Mutating a minibinder against a bacterial DUF1330 domain-containing protein

Target, the DUF1330 domain-containing protein: MKGYWIAQSDVKDEAGHALYVKAAVEYLKRQGAKTLVVYRGRYEVVEGAPRSRQLVQEFPDYETALAAYHSEEYREIRKLRADTADVDLVIVEGVAPLL

Starting binder: GAKKAIDKLEELIDENNASSKFYKLLEVLYLYEDDDEFALEAIKEFLENNELNEELRKALEEVAKAYEEEIEEKKQQ

Predicted structure:
Amino acid sequence: MKGYWIAQSDVKDEAGHALYVKAAVEYLKRQGAKTLVVYRGRYEVVEGAPRSRQLVQEFPDYETALAAYHSEEYREIRKLRADTADVDLVIVEGVAPLL
Amino acid sequence: GAKKAIDKLEELIDENNASSKFYKLLEVLYLYEDDDEFALEAIKEFLENNELNEELRKALEEVAKAYEEEIEEKKQQ
């Protein structure tokens, strides 16, 4: 079963945040991540007050997704976004694909 | 290829006072590099809908051209 990073963010400093994204993507690809949802233009808030950007990344399994976040390398990368964005991030296990 | 064109674009950003929307485009390109047609469409939409100084515009057009060439090369395989 796959693991997922589900992130919602509001960016305060776009120039600084782009530096984080570049570093994070390079690292996360090495961990086996695939981007399933990226914030290109269109979305609709149908209920609640979510943050303005949605990102979903898929990992080979939950353990990999969790380990990617808690690694020393990611902790250093995360510092790049400490003041650039407000981020809600949840890491979850998915279900088996339908046949 | 497109990676070299993006590297050159990045070198020009600090000199040209890029917009927040431009940095957002860069993030999208970093996040989803496995689909050249997606990347090209995102760049074309940006060029059509946003102001950009001439130096950054030319550099971004070179990125689009690099993606077009990669797409055409894949069709010939």

Every structure and binding effect described here was predicted by computation, not measured.

1. The first variant combined Glu27→Pro and Ala42→Gly. Glu27, in binder helix 2, lay against target His17, Ala18 and Val21, hydrogen-bonded to Tyr39 and paired with Arg53, close to the like-charged Glu14. Ala42, in helix 3, touched target Arg40. Predicted recognition was far poorer than in the starting design, which remained the current lead. No reliable complex emerged, perhaps because proline and glycine both destabilize helices.

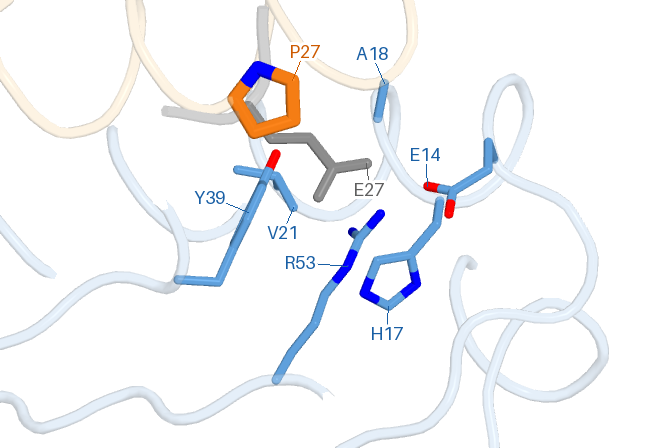
Glu27→Pro near target Glu14, Tyr39 and Arg53, with the old side chain gray, the new one orange and target residues blue. The close-ups each come from a single predicted structure, whose polar contacts are dashed; the text counts only contacts that most of the models share.

2. Lys24→Glu came with Glu27→Gln. Lys24, in helix 2, rested on target Tyr39 and the like-charged Arg53, which was also Glu27's partner. The mutations left the predicted hold about as it was and were not kept. Glu24 formed a salt bridge with target Arg53 but sat near Glu14, while Gln27 hydrogen-bonded to both. Gains and costs may have cancelled.

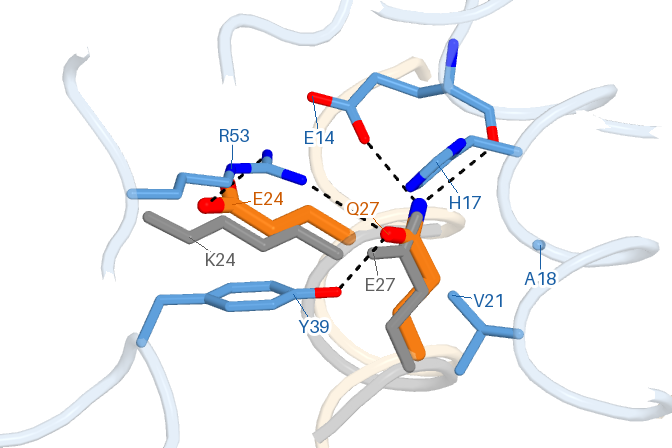
Lys24→Glu and Glu27→Gln beside target Glu14, Tyr39 and Arg53.

3. Glu45→Leu replaced a helix 3 residue that formed a salt bridge with target Arg40. This variant was predicted to come out behind the current lead. Leucine only grazed the arginine, and losing the charge pair was the likely cost.

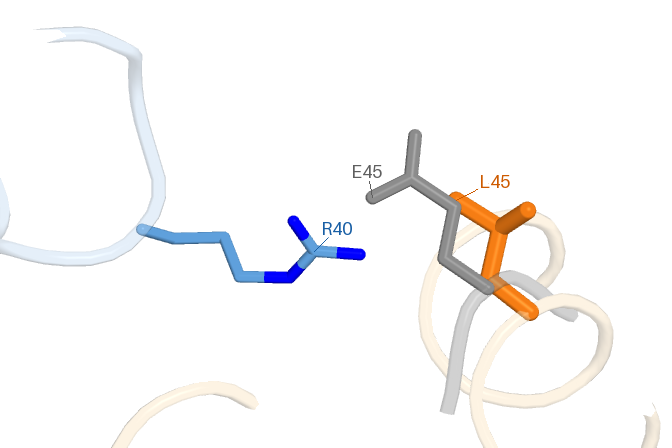
Glu45→Leu beside target Arg40.

4. Glu45→Tyr put an aromatic ring in place of the same partner of target Arg40. The modelled interaction weakened. Tyrosine can stack against arginine, but here it hardly made contact, again suggesting that the negative charge mattered.

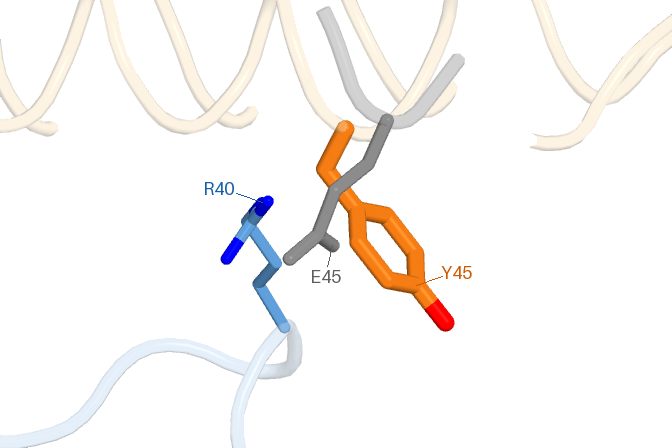
Glu45→Tyr beside target Arg40.

5. Ser20→Arg and Tyr23→Thr altered the early part of helix 2, where Ser20 touched target Glu14 and Tyr23 covered Glu14, Ala15 and Ala18. Computed recognition was much poorer than in the current lead, with no trustworthy binding pose. Either the lost ring or the bulky arginine could have been responsible.

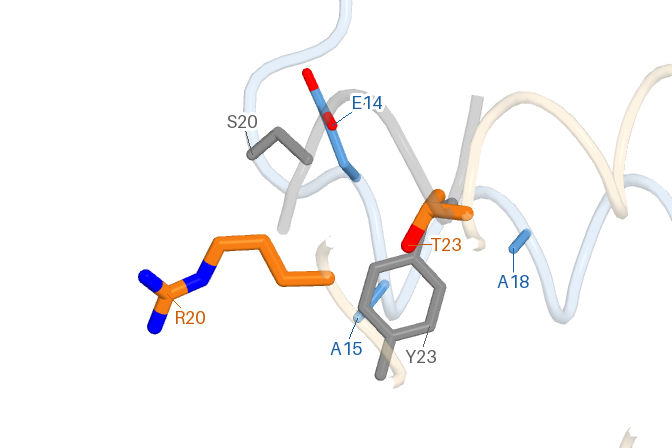
Ser20→Arg and Tyr23→Thr near target Glu14, Ala15 and Ala18.

6. Asp35→Asn removed a negative charge from a binder loop position with no lasting target contact. It left the predicted hold tighter, and this variant became the current lead. Asn35 also stayed clear of the target, so the contacts did not explain the gain.

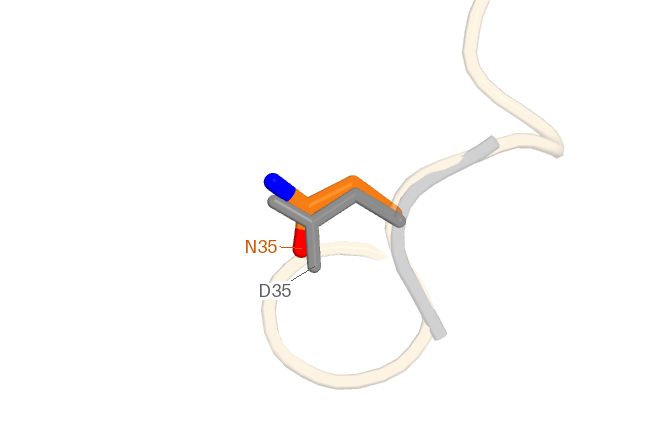
Asp35→Asn, with no target residue near enough to be drawn.

7. Tyr23→Glu exchanged the ring lying over target Glu14, Ala15 and Ala18 for an acid. The variant was expected to fall far behind the current lead. Glu23 still reached target Glu14 and Ala15, but not Ala18. A carboxylate was probably ill suited to a patch offering small methyl groups and another acid.

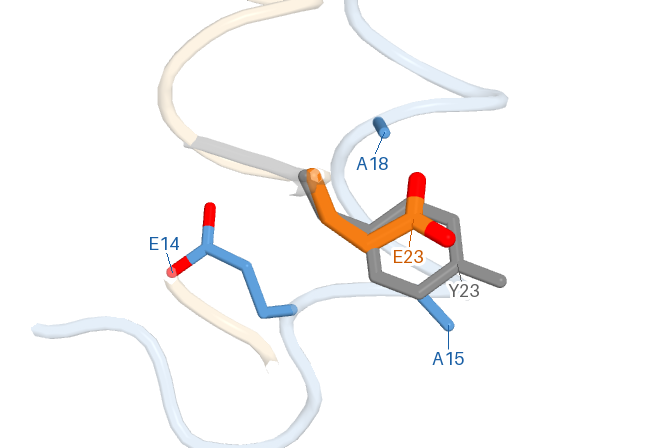
Tyr23→Glu against target Glu14, Ala15 and Ala18.

8. Glu27→Gln was now made alone, at the residue that paired with target Arg53 and sat near Glu14. The predicted interaction strengthened, giving a new current lead that also carried Asn35. Gln27 kept the packing and hydrogen-bonded to target Tyr39, Arg53 and both the side chain and backbone of Glu14. An amide donates as well as accepts hydrogen bonds, so it probably satisfied both charged neighbors without repelling either.

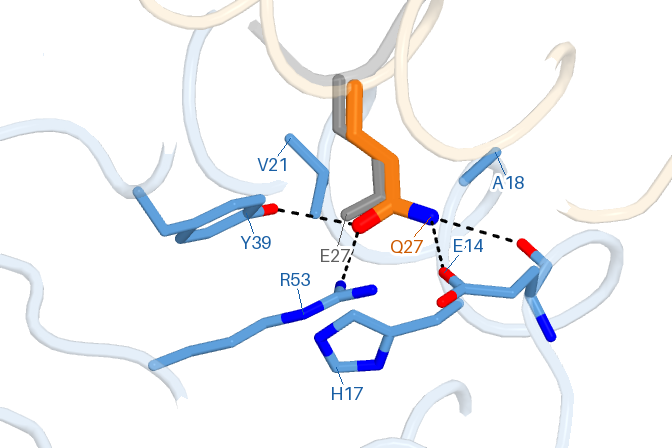
Glu27→Gln among target Glu14, His17, Tyr39 and Arg53.

9. Gln27→Lys replaced the amide linking target Glu14, Tyr39 and Arg53 with a positive charge. Predicted recognition was far poorer than in the current lead, and the binder could not be placed with confidence. Lysine might have suited target Glu14, but it cannot accept hydrogen bonds and would likely have repelled Arg53.

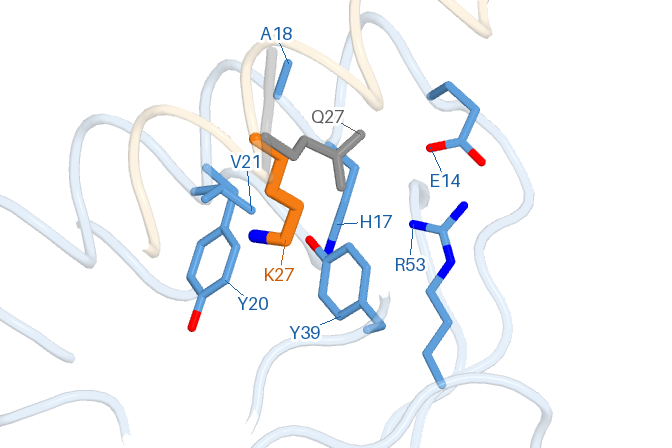
Gln27→Lys, laid onto the earlier design's pose, near target Glu14, Tyr39 and Arg53.

10. Tyr30→Ser was paired with Glu41→Lys. Tyr30, in helix 2, leaned on target Val21 and Lys22, while Glu41, in helix 3, only brushed Arg40. The pair left the modelled hold much looser. Ser30 scarcely reached target Val21 and Val25, and Lys41 remained at the fringe of Arg40. Lost packing was a plausible cause, though the charge reversal may have contributed.

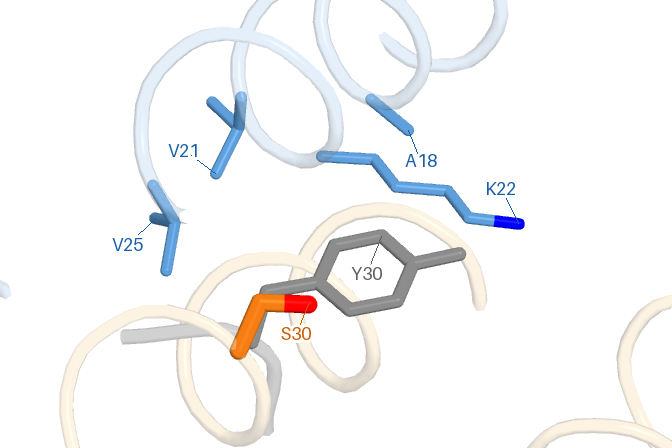
Tyr30→Ser near target Ala18, Val21, Lys22 and Val25.

11. Glu33→Pro changed a binder loop residue that formed a salt bridge with target Lys29. The prediction placed it behind the current lead. Pro33 made no stable contact, and binder Val28 and Tyr32 came away from target Val38, although other contacts appeared. The missing charge pair or a stiffer loop could account for the decline.

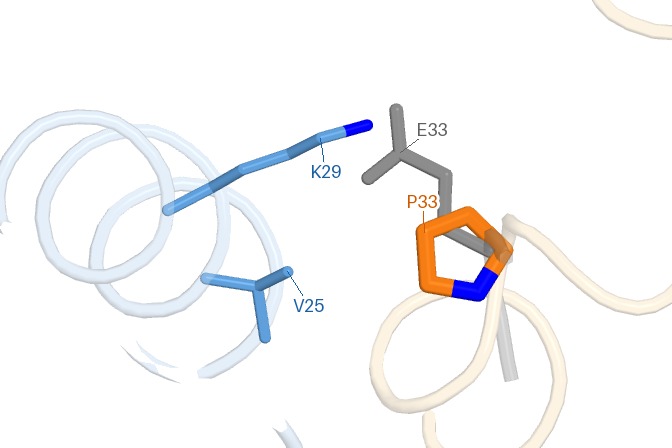
Glu33→Pro near target Val25 and Lys29.

12. Gln27→Tyr introduced a large ring where the amide had bonded to target Glu14, Tyr39 and Arg53. The computed interaction weakened sharply. Tyr27 packed against target His17, Val21, Val38 and Tyr39 but made none of those hydrogen bonds, and neighboring contacts rearranged. Bulk apparently could not replace a precise polar fit.

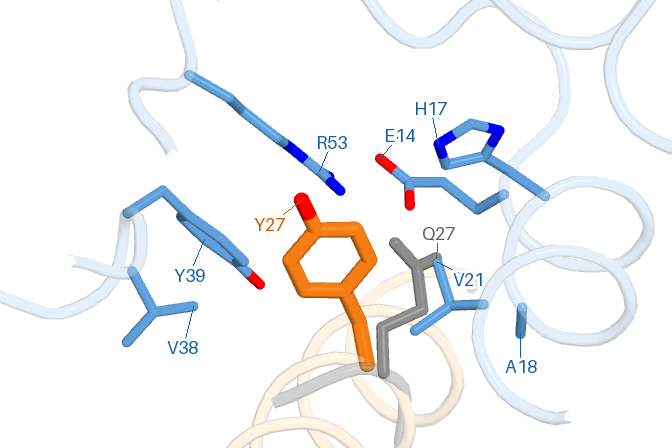
Gln27→Tyr among target Glu14, Val21, Val38, Tyr39 and Arg53.

13. Lys24→Pro changed the helix 2 residue lying against target Tyr39 and Arg53. Recognition was predicted to be far poorer than in the current lead, and no dependable pose was found. Proline lacks a backbone amide hydrogen and probably distorted the main binding helix.

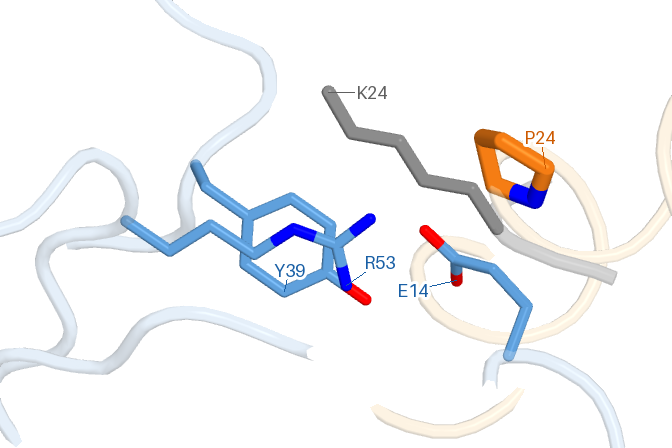
Lys24→Pro near target Glu14, Tyr39 and Arg53.

14. Tyr23→Val accompanied Glu33→Leu. In the current lead, Tyr23 touched target Glu14 and Ala15, and Glu33 paired with Lys29. The mutations left the predicted hold looser. Val23 reached only target Glu14, while Leu33 lay against Val25 and Lys29 without a salt bridge. The new nonpolar contact seemingly failed to make up for the lost ring and charge.

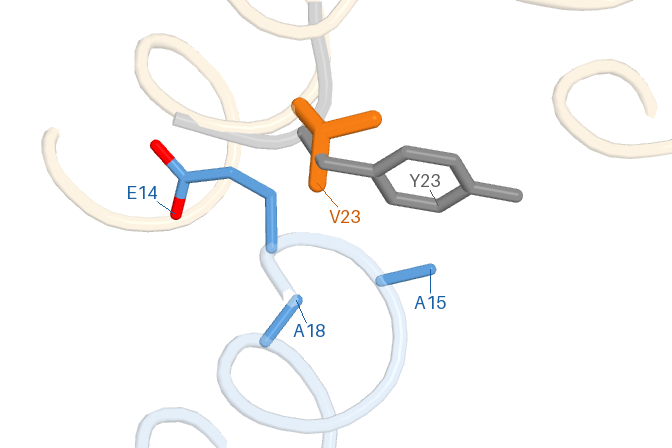
Tyr23→Val near target Glu14, Ala15 and Ala18.

15. Ser20→Pro came with Glu55→Lys. Ser20 touched target Glu14, whereas Glu55, in helix 4, had no persistent target contact. The variant was predicted to come out ahead and became the current lead. Pro20 still touched target Glu14 and Lys55 made no steady contact, so the contacts offered no explanation. Proline often fits the start of a helix and may have steadied this one, but neither mutation was tested alone.

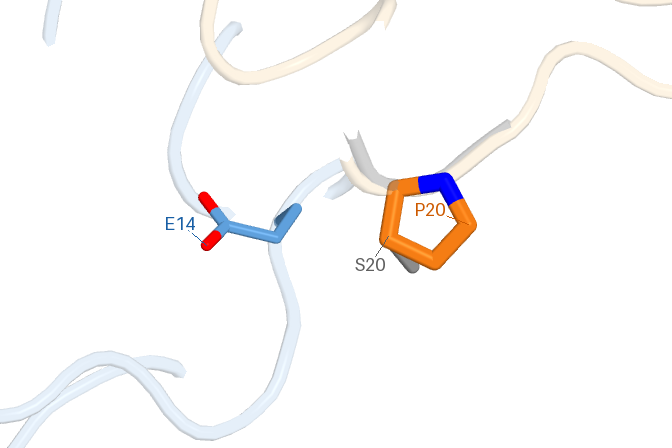
Ser20→Pro beside target Glu14.

16. Phe22→Ser and Lys24→Glu both lay in helix 2. Phe22 made no regular target contact, and Lys24 rested on target Arg53. The modelled interaction weakened. Glu24 again paired with target Arg53 while approaching the like-charged Glu14, and Ser22 stayed off the interface. Repulsion at position 24 would fit variant 2, where Gln27 brought no net gain, but removing Phe22 may also have loosened the binder's own packing.

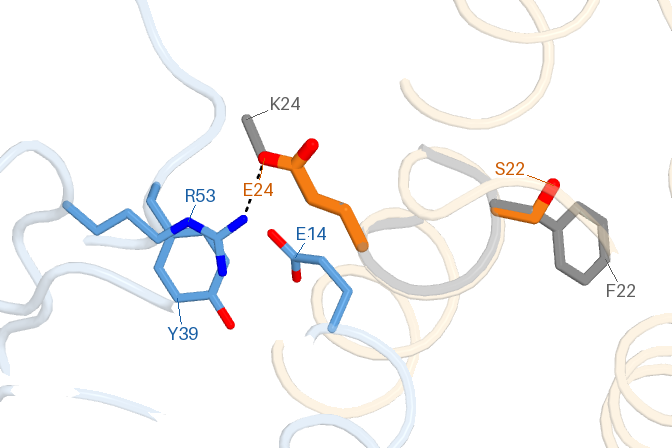
Phe22→Ser and Lys24→Glu, with target Glu14, Tyr39 and Arg53.

17. Ala2→Ser altered a helix 1 residue with no sustained target contact. Predicted recognition was far poorer than in the current lead. Ser2 made no such contact either, leaving this large drop unexplained.

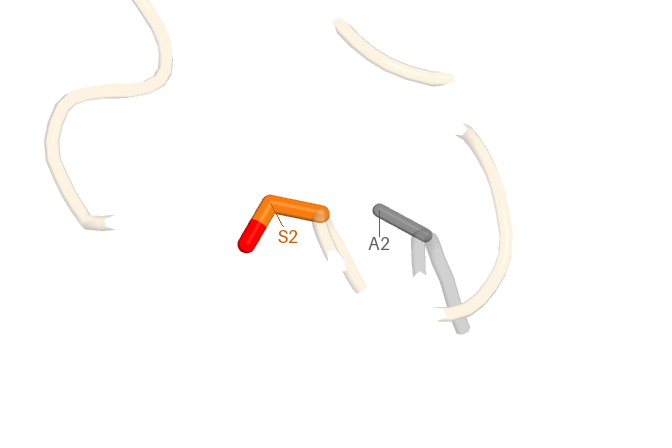
Ala2→Ser, with no target residue close enough to be shown.

The best design was variant 15, carrying Ser20→Pro, Glu27→Gln, Asp35→Asn and Glu55→Lys. It was predicted to bind far better than the starting design, with a confidently modelled interface.

Final binder: GAKKAIDKLEELIDENNASPKFYKLLQVLYLYEDNDEFALEAIKEFLENNELNEKLRKALEEVAKAYEEEIEEKKQQ

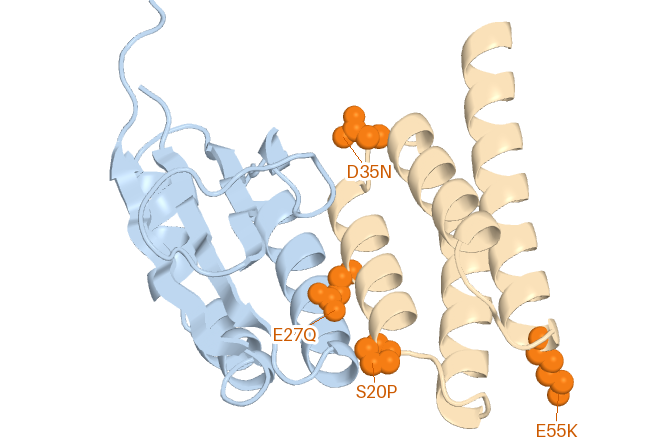
The final complex, with the target pale blue, the binder pale orange and the side chains that differ from the start as orange spheres.

The predictions favored an intact helix 2 centered on Gln27, a neutral amide bridging target Glu14, Tyr39 and Arg53. Glutamate did less well there, and lysine and tyrosine far worse. Around it, they favored keeping Tyr23 over target Glu14 and Ala15, and probably Tyr30 over Val21 and Lys22. Binder Val28, Leu31 and Tyr32 supplied nonpolar packing around target Val38 but were never varied.

At the edges, the predictions favored acids facing the target's basic residues: Glu45 opposite Arg40 and Glu33 opposite Lys29, alongside the untested Glu10 at Lys22 and Asp34 at Lys29. They argued against uncharged replacements at 33 and 45, an acid at 23, and proline within helix 2, although the best design had one near its start. An acid at 24 showed no predicted benefit despite its salt bridge, so both charges of the target's Glu14 and Arg53 pair need to be considered together.